Q: The target is the bacterial toxin RelG: MRAQGHPWKLEFRAGAQRALEGLAQRNPHIASKLIQKIQWLRKNVDSIRHEKLRGREEYSLHFGQYRVLYELDWTQQRIVIVRVGAHNAAYRG

The starting design is an antibody Fv: VH: EVQLVESGAEVVKPGASVKMSCKASGYTLTNRYMHWIKQTPGQGLEWIGAINLGSGGTSYTQKFKVKATLTSDKSSSTAYMQLSSLTSEDSAVYFCARYYTSDDDYFWYWGQGTSVTVSS VL: DIVMTQSPASLTVSLGQRATISCRASKSSSGIVPFLPHWYQQRPGQPPKLLIYLAHNLASGVPARFNGSGSGTDFTLNIHPVEEEDAATYYCQHELNNLYTFGSGTKLEIK

Co-folded model of the target and the binder:
């Protein structure tokens, strides 16, 4: 079991970054809360029960009607934010 | 109430080492990172590194990898930083700090600082 | 790495007026943590105190006259109306994948 001297690294796919930037223009309050939730996820990776999407490698994090899809790289201790969006239907496999 | 109490001021000679402490009290801070920050009048605030008080795992900024050594004593909730091969450039105030975040909030708790003066 | 520039280095503001302090990233980094700086106040002889986190959020117990704004690479801390107790040095700071970088600081004097 590896000792962890720092929280995991965080990366965004281009589409996820653009979606979050667009949300920040329309509703900065919600965008700030989503970022806060993502930072909480990154800093608590070992203690969170990650919700895996059926038949996919991605996990989901919920905030109201918004979903954040992410991948975990345990070898590099890295979280990749794959998609940010509303509507649950976009995430069903 | 969370409180971080650092050890007292140090006046030391060039080439020596110094070891300072940061004791957490109030709420239990296990499994969380203790950060160390250097402050000088000319260079402002510089992050040195962090230690996970639960696991003992450490990380350092490249500049401080050789200069600083972080350790901890989990039973006493105390973190330590040792600075080696001191020069006048190491004269500074050194803070320990710890963040806490939740769904709704974001906190940074800072110690009062340890003044180190390297004087020939 | 992202270079963070804070300006001005110092300013003097009359009581009751507005102080505006800037924090700018060298560029927006594609594919990494968004630049959302925190803002700290440091009075002489004290440790830094968090004012604003993630660019826009007022920290608990901080008066509403402090306001963080901006987007992309350009962020500001506004203090309005300025009060005598606001005389301090102000720092922006960001975390980029576990690297913590502070701005050079802005000293605010009240006159």
């Amino acid at each position: 079991m590896r000792a962890q001297g720092h929280p995991w690294k965080l990366e965004f796919r281009a589409g996820a970054q653009r979606a979050l930037e667009g949300l920040a223009q329309r509703n900065p309050h919600i965008a700030s809360k989503l970022i806060q939730k993502i930072q909480w996820l990154r800093k608590n990776v070992d203690s969170i029960r990650h919700e895996k999407l059926r038949g996919r490698e991605e996990y989901s994090l919920h905030f109201g009607q918004y979903r954040v899809l992410y991948e975990l790289d345990w070898t590099q201790q890295r979280i990749v934010i794959v998609r940010v969006g509303a509507h649950n239907a976009a995430y069903r496999g | 109430e969370v409180q971080l109490v650092e050890s007292g001021a140090e006046v030391v000679k060039p080439g020596a080492s110094v070891k300072m402490s940061c004791k957490a009290s109030g709420y239990t801070l296990t499994n969380r990172y203790m950060h160390w920050i250097k402050q000088t009048p000319g260079q402002g605030l510089e992050w040195i590194g962090a230690i996970n008080l639960g696991s003992g795992g450490t990380s350092y900024t490249q500049k401080f990898k050789v200069k600083a050594t972080l350790t901890s004593d989990k039973s006493s909730s105390t973190a330590y930083m040792q600075l080696s091969s001191l020069t006048s450039e190491d004269s500074a105030v050194y803070f320990c700090a710890r963040y806490y975040t939740s769904d709704d909030d974001y906190f940074w708790y800072w110690g009062q600082g340890t003044s180190v003066t390297v004087s020939s | 790495d992202i270079v963070m520039t804070q300006s001005p280095a110092s300013l003097t503001v009359s009581l009751g007026q507005r102080a505006t302090i800037s924090c700018r990233a060298s560029k927006s980094s594609s594919g990494i943590v968004p630049f959302l700086p925190h803002w700290y106040q440091q009075r002489p002889g004290q440790p830094p105190k968090l004012l604003i986190y993630l660019a826009h959020n007022l920290a608990s117990g901080v008066p509403a006259r402090f306001n963080g704004s901006g987007s992309g690479t350009d962020f500001t801390l506004n203090i309005h109306p300025v009060e005598e107790e606001d005389a301090a040095t102000y720092y922006c700071q960001h975390e980029l994948n576990n690297l913590y970088t502070f701005g050079s600081g802005t000293k605010l004097e009240i006159k």

How does it sit?

A: All structures and binding outcomes here are computed predictions, not measurements. H: and L: mark the antibody's heavy and light chains, numbered sequentially; unprefixed residues are the target's. CDR-H1, H2 and L3 surround the loop from Gln4 to Pro7, and CDR-L1 meets the strand at Leu10 and Phe12. CDR-H3 and L2 face the helix running through Ile35 and Lys43. This design is the first reference.

Q: How is predicted binding affected by glycine in place of H:Tyr106, asparagine in place of L:Gly31, isoleucine in place of L:Val33 and phenylalanine in place of L:Pro34?

A: Negatively. No reliable pose emerges. L:Gly31 and L:Pro34 both engage Phe12 in the reference, and replacing glycine and proline may reshape their loop, but no substitution can be singled out.

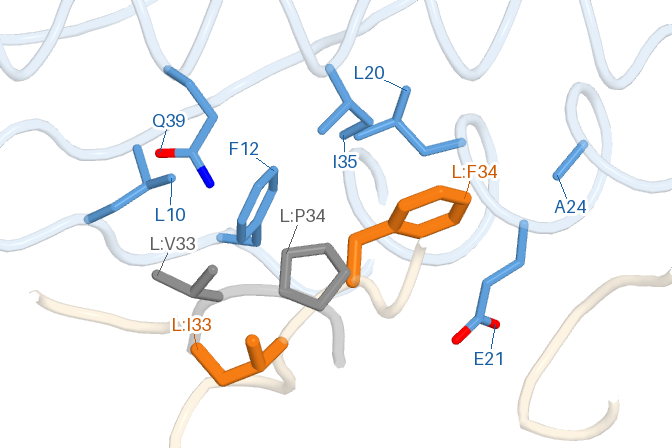
Phenylalanine at L:34 and isoleucine at L:33 near Leu10 and Phe12, with old side chains gray, new ones orange and target residues blue. Here and below, any dashes link polar atoms that lie close in one sampled model; a bond that most other predictions lack is treated as absent in the text.

Q: Is methionine in place of H:Ala50, with serine for H:Asn52, proline for H:Asp103 and lysine for L:Glu95, an upgrade or a downgrade?

A: A large predicted downgrade, without a trustworthy pose. H:Asp103 pairs with Lys37 in the reference, and L:Glu95 with Arg42 and Lys43. Removing both acids and adding a lysine plausibly works against this positive surface.

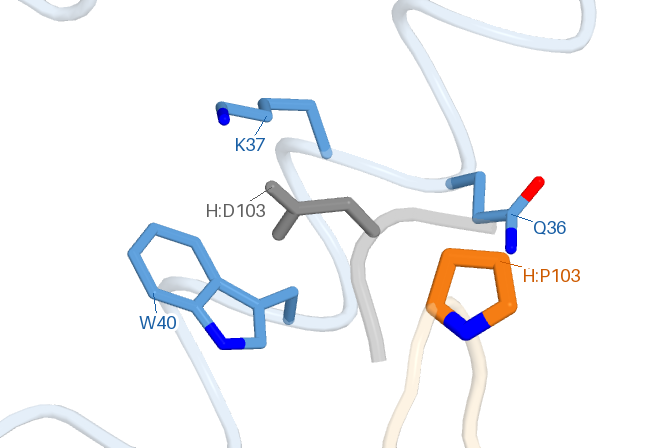
Proline at H:103 near Gln36, Lys37 and Trp40, laid onto the earlier pose.

Q: True or false: with lysines in place of H:Arg32 and H:Tyr33, serine for L:Leu54 and tryptophan for L:Asn98, predicted binding weakens.

A: True, greatly, and the pose is uncertain. H:Tyr33 normally rests on the Gly5 loop, L:Leu54 on Ile35 and Gln36. Tryptophan probably cannot reproduce L:Asn98's hydrogen bonds to His6, Pro7 and Arg42.

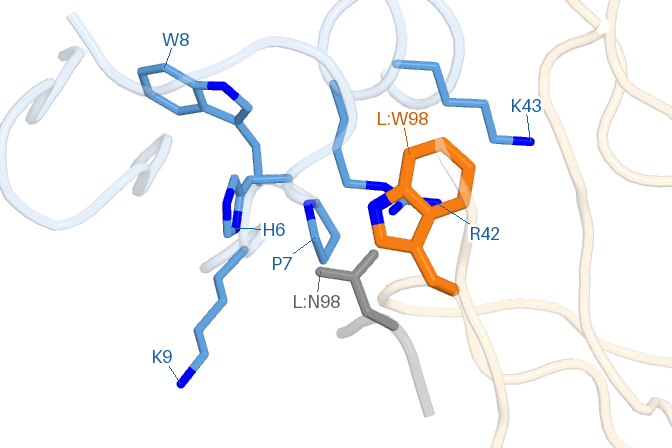
Tryptophan at L:98 near His6, Pro7 and Arg42.

Q: How does binding respond to lysine in place of H:Tyr99, valine for H:Tyr106, phenylalanine for L:Leu36 and glutamine for L:Asn98?

A: Very negatively in the prediction, with no dependable pose. Lysine replaces a ring lying against Lys43, risking repulsion, and glutamine may overreach asparagine's partners. Neither explanation is tested separately.

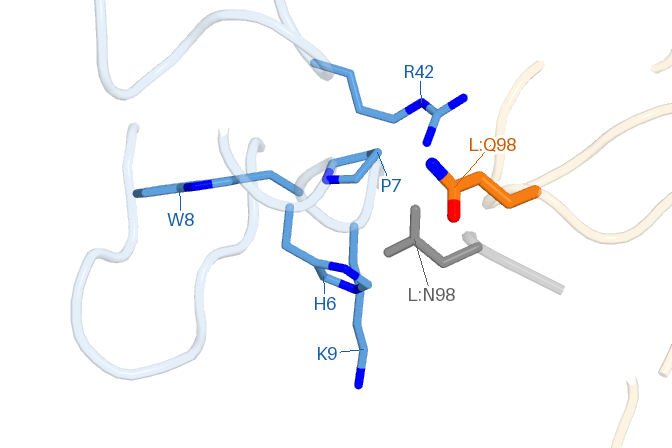
Glutamine at L:98 near His6, Pro7 and Arg42.

Q: Upgrade or downgrade: glutamate in place of H:Asp103 and phenylalanine in place of H:Asp105?

A: A predicted upgrade, and the new reference. H:Asp105 only grazed Gln36, whereas phenylalanine nestles against Pro7, Gln39, Arg42 and Lys43, whose carbon-rich portions suit a ring. H:Glu103 trades the Lys37 salt bridge for packing on Gln36 and Trp40. The added packing apparently outweighs lost contacts with His6 and Asn44.

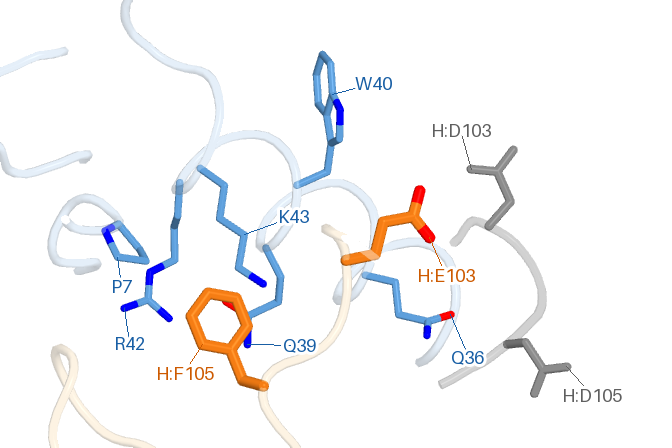
Glutamate at H:103 and phenylalanine at H:105 near Trp40 and Lys43, with the old binder laid onto the new pose.

Q: True or false: with aspartate in place of H:Ser102, glutamine for L:Gly31, isoleucine for L:Val33 and phenylalanine for L:His56, predicted binding falls.

A: False; it improves, and all four carry forward. H:Asp102 swaps a backbone hydrogen bond to Lys43 for packing there and a hydrogen bond to Asn44, bringing an acid to a basic patch. L:Ile33 still covers Leu10 and Phe12, and L:Phe56 Pro28, while L:Gln31 gives up glycine's backbone bond to Phe12. Individual credit is unclear.

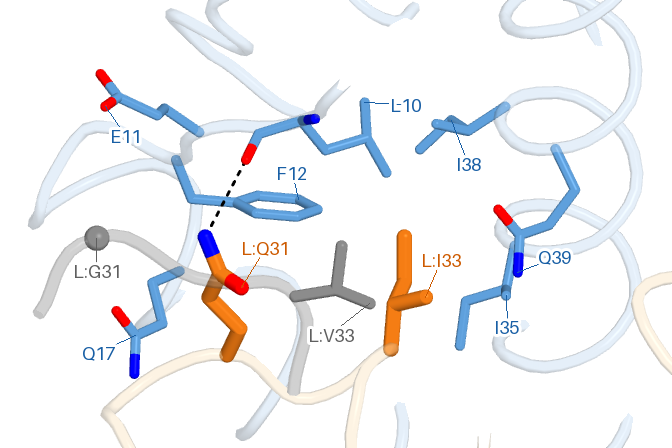
Isoleucine at L:33 and glutamine at L:31 near Leu10, Phe12 and Gln17.

Q: What do valine in place of L:Ile32 and leucine in place of L:Phe35 do to predicted binding?

A: They weaken it. L:32 still just brushes Gln17, and L:35 makes no lasting contact either way. However, L:Ile33 leaves Leu10 and H:Asp102 loses Asn44, suggesting an indirect effect through loop shape.

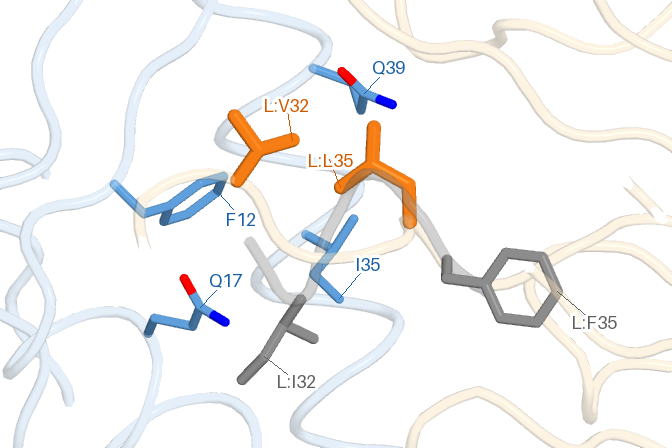
Valine at L:32 and leucine at L:35 near Phe12 and Gln17, with the old binder laid onto the new pose.

Q: Is glycine in place of H:Ser55, with serine in place of L:Leu54, a step up or down?

A: A predicted step down. H:55 stays peripheral, near Gln4. L:Ser54 keeps touching Gln36 and forms a backbone hydrogen bond to Ser32, but offers less nonpolar surface than leucine. That may matter, as may H:Asp102 losing Asn44 and H:Glu103 losing Gln36.

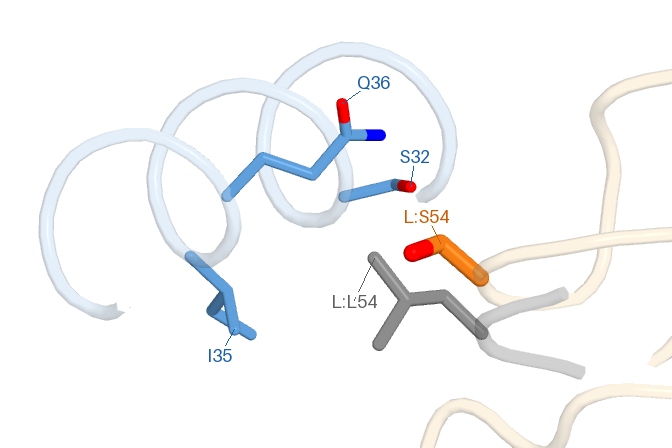
Serine at L:54 near Ser32, Ile35 and Gln36.

Q: True or false: with asparagine in place of H:Arg32, leucine for H:Asn52, tyrosine for L:Ile32 and glutamate for L:Asn97, predicted binding suffers.

A: True, severely, and the pose shifts. L:Tyr32 reaches Phe12, but H:32 loses its hydrogen bond to Lys43's backbone, and H:Leu52 finds no partner. L:Glu97 abandons asparagine's packing on Lys9 and bond to Leu10's backbone, so fit there may matter more than charge.

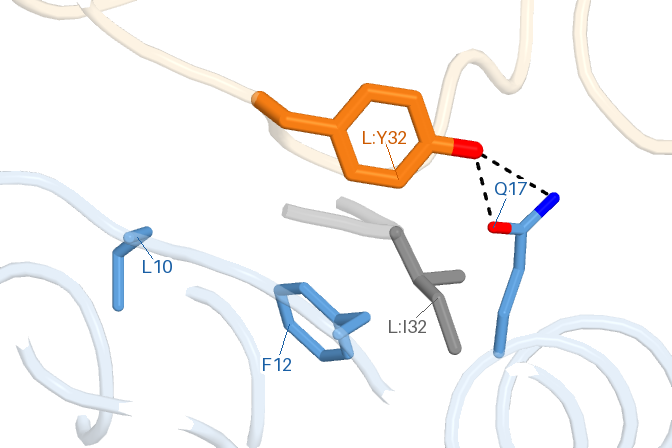
Tyrosine at L:32 near Leu10, Phe12 and Gln17, with the old binder laid onto the new pose.

Q: How is binding affected by histidine in place of H:Tyr33, threonine for H:Glu103, leucine for H:Phe105 and glutamine for L:Asn97?

A: It is predicted to be much weaker. In a shifted pose, H:33 leaves Pro7, L:97 leaves the strand, and H:Leu105 trades phenylalanine's pocket for Gln36. H:Thr103's backbone bonds to Ser32 and Gln36 apparently cannot compensate.

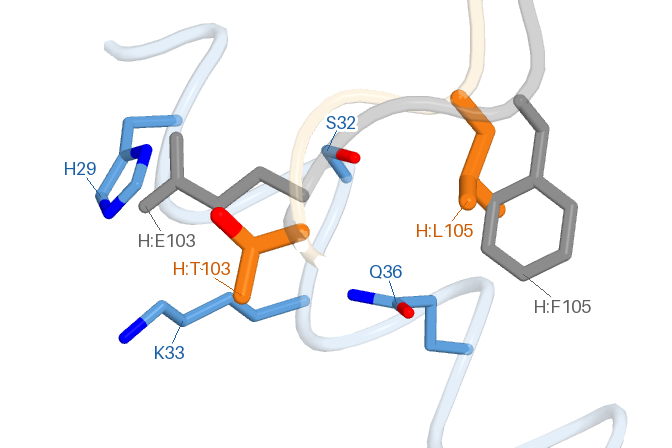
Threonine at H:103 and leucine at H:105 near Ser32, Lys33 and Gln36, with the old binder laid onto the new pose.

Q: Are tyrosine in place of H:Phe105 and histidine in place of L:Asn98 an upgrade or a downgrade?

A: A large predicted downgrade. The binder moves, H:Tyr105 merely skims Gln39, and L:His98 loses the hydrogen bonds to Pro7 and Arg42. Both original residues meet those same partners, so this corner may leave little room for larger replacements.

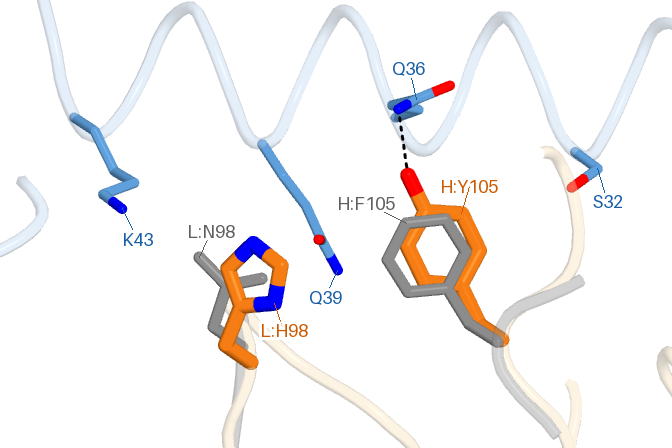
Tyrosine at H:105 and histidine at L:98 near Gln39 and Lys43, with the old binder laid onto the new pose.

Q: True or false: with lysine in place of H:Tyr33 and serine in place of H:Asp102, predicted binding drops.

A: True, sharply. The binder sits differently, with H:33 off Pro7 and H:102 off Lys43 and Asn44. Serine served at H:102 in earlier references, so suspicion leans toward losing the tyrosine ring.

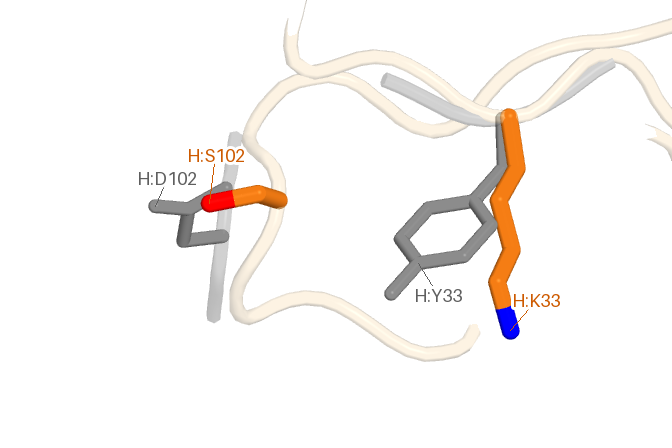
Close-up of serine at H:102 and lysine at H:33, with the old binder laid onto the new pose.

Q: How does predicted binding change with glutamate in place of H:Ser55 and serine in place of H:Tyr99?

A: It doesn't, really, and the reference stays. H:Glu55 remains marginal beside Gly5. H:Ser99 gives up tyrosine's packing on Lys43, while H:Asp104 gains a hydrogen bond to Gln36. That tyrosine looks dispensable.

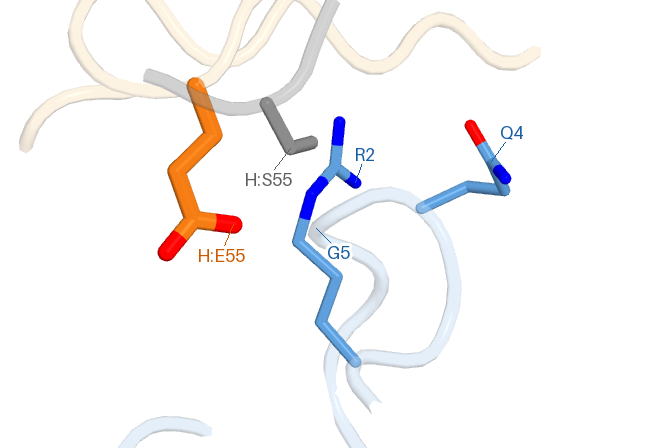
Glutamate at H:55 near Arg2, Gln4 and Gly5.

Q: Upgrade or downgrade: asparagine in place of H:Asp104, tyrosine for L:Ser30, aspartate for L:Leu54 and leucine for L:Phe56?

A: A large predicted downgrade. H:104 and L:30 keep their backbone bonds to Lys43 and Gln17, and L:56 stays on Pro28. L:Asp54 exchanges packing for a hydrogen bond to Gln36, and H:Asp102 loses Asn44. Burying a charge beside the helix could be costly, but the contacts don't explain so big a drop.

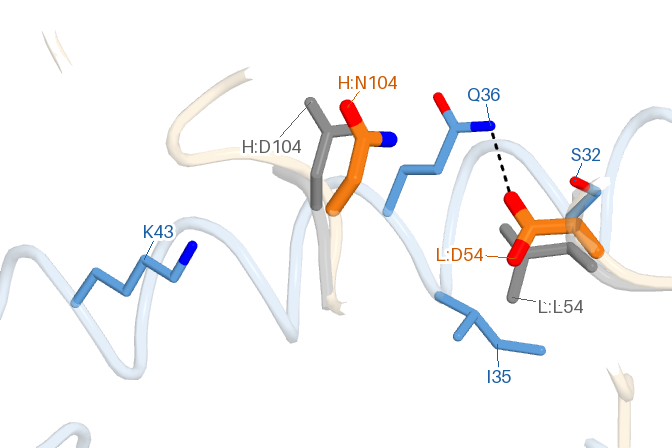
Aspartate at L:54 and asparagine at H:104 near Ser32, Gln36 and Lys43.

Q: True or false: with tyrosine in place of H:Phe105 and isoleucine in place of L:Leu54, predicted binding declines.

A: True, steeply. L:Ile54 preserves packing on Ser32 and Gln36, but H:Tyr105 loses the pocket and the pose shifts. Both variants with this tyrosine fare similarly, suggesting its hydroxyl fits poorly, although neither isolates it.

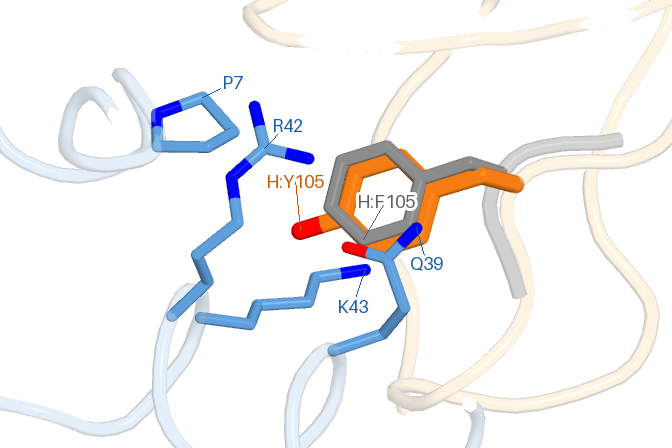
Tyrosine at H:105 near Pro7, Gln39, Arg42 and Lys43.

Q: What happens to predicted binding with tyrosine in place of H:Gly57, isoleucine for H:Tyr99, proline for H:Phe105 and leucine for L:Ile33?

A: It weakens. H:Tyr57 gains packing and a hydrogen bond at His6, and L:Leu33 holds Leu10 and Phe12. But H:Ile99 leaves Lys43, and H:Pro105 retains only Gln39. Losing the phenylalanine ring may outweigh the gains.

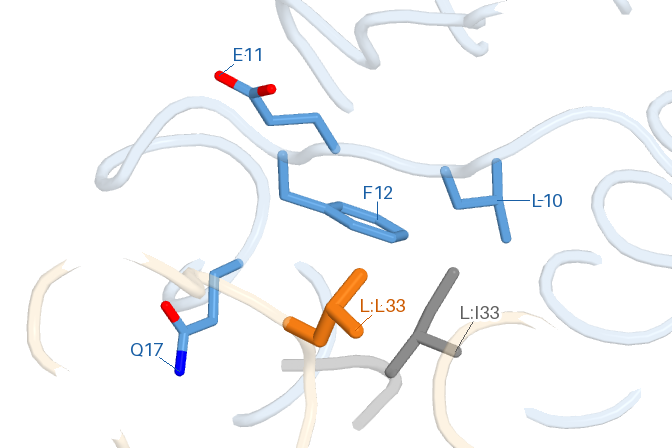
Leucine at L:33 near Leu10, Phe12 and Gln17, with the old binder laid onto the new pose.

Q: Is glycine in place of H:Ser55, with aspartate in place of L:Glu95, an upgrade or a downgrade?

A: A large predicted downgrade. The Arg42 salt bridge disappears and the pose shifts. Aspartate keeps the charge but is one carbon shorter, so reach probably matters. H:Gly55 loses only glancing contacts, though it also appeared in another weaker variant.

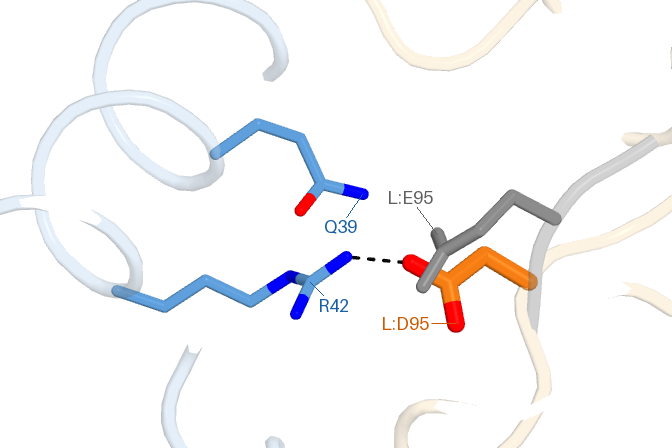
Aspartate at L:95 near Gln39 and Arg42.

Q: True or false: with leucine in place of H:Asn52, tyrosine for H:Gly57, lysine for H:Asp104 and valine for L:Ile32, predicted binding worsens.

A: False; it improves, giving a new reference. H:Leu52 and H:Tyr57 now pack on Gln4 and His6, where their predecessors did little. H:Lys104 trades a backbone bond to Lys43 for packing on Gln36, and H:Asp102 forms a salt bridge with Lys43. L:Val32 goes from brushing Gln17 to touching Glu11 and pairing backbones with Phe12. All but the lysine appeared in weaker variants, so context seems important.

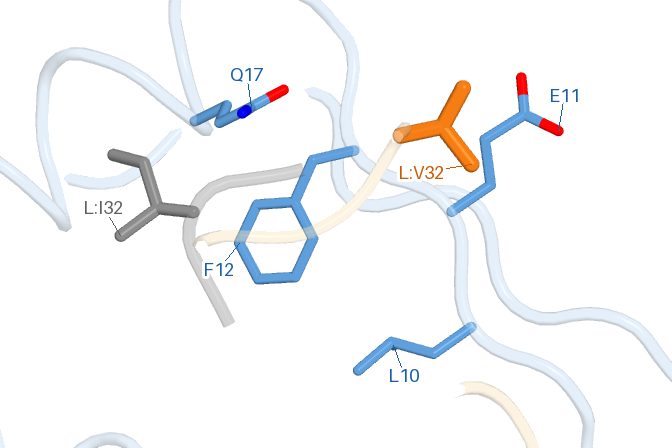
Valine at L:32 near Glu11 and Phe12, with the old binder laid onto the new pose.

Q: Which design is best overall?

A: This one, confidently posed and predicted to bind far better than the start: VH: EVQLVESGAEVVKPGASVKMSCKASGYTLTNRYMHWIKQTPGQGLEWIGAILLGSGYTSYTQKFKVKATLTSDKSSSTAYMQLSSLTSEDSAVYFCARYYTDEKFYFWYWGQGTSVTVSS VL: DIVMTQSPASLTVSLGQRATISCRASKSSSQVIPFLPHWYQQRPGQPPKLLIYLAFNLASGVPARFNGSGSGTDFTLNIHPVEEEDAATYYCQHELNNLYTFGSGTKLEIK

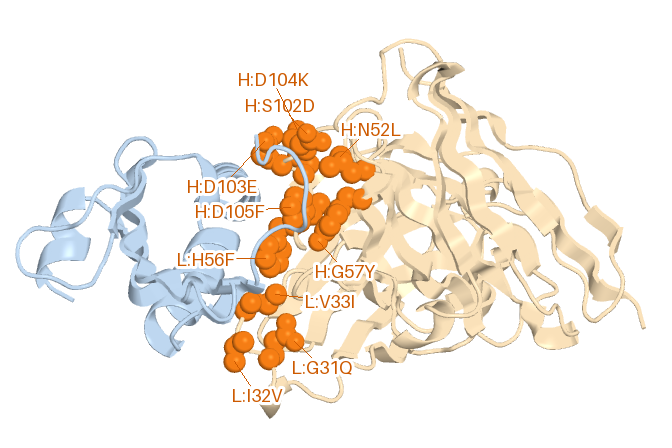
The final complex, with the target pale blue, the binder pale orange and side chains differing from the start as orange spheres.

Q: What does this target want from a binder?

A: Around Gln39 and Lys43, the predictions favor phenylalanine at H:105, with acids nearby: aspartate at H:102 for Lys43 and the longer glutamate at L:95 for Arg42. H:Glu103 and H:Lys104 lay long side chains against Gln36. Small amides at L:97 and L:98 bond to the backbone of Leu10 and Pro7, while H:Tyr33, H:Leu52 and H:Tyr57 cover the loop around Gly5.

They also favor nonpolar residues at L:32 to L:34 along the Phe12 strand, leucine at L:54 by Ile35 and phenylalanine at L:56 by Pro28. They disfavor replacing H:Phe105, even with tyrosine, shortening or reversing the acid at L:95, enlarging either asparagine, removing H:Tyr33 and making L:54 polar. Because substitutions came in groups, each preference remains an inference.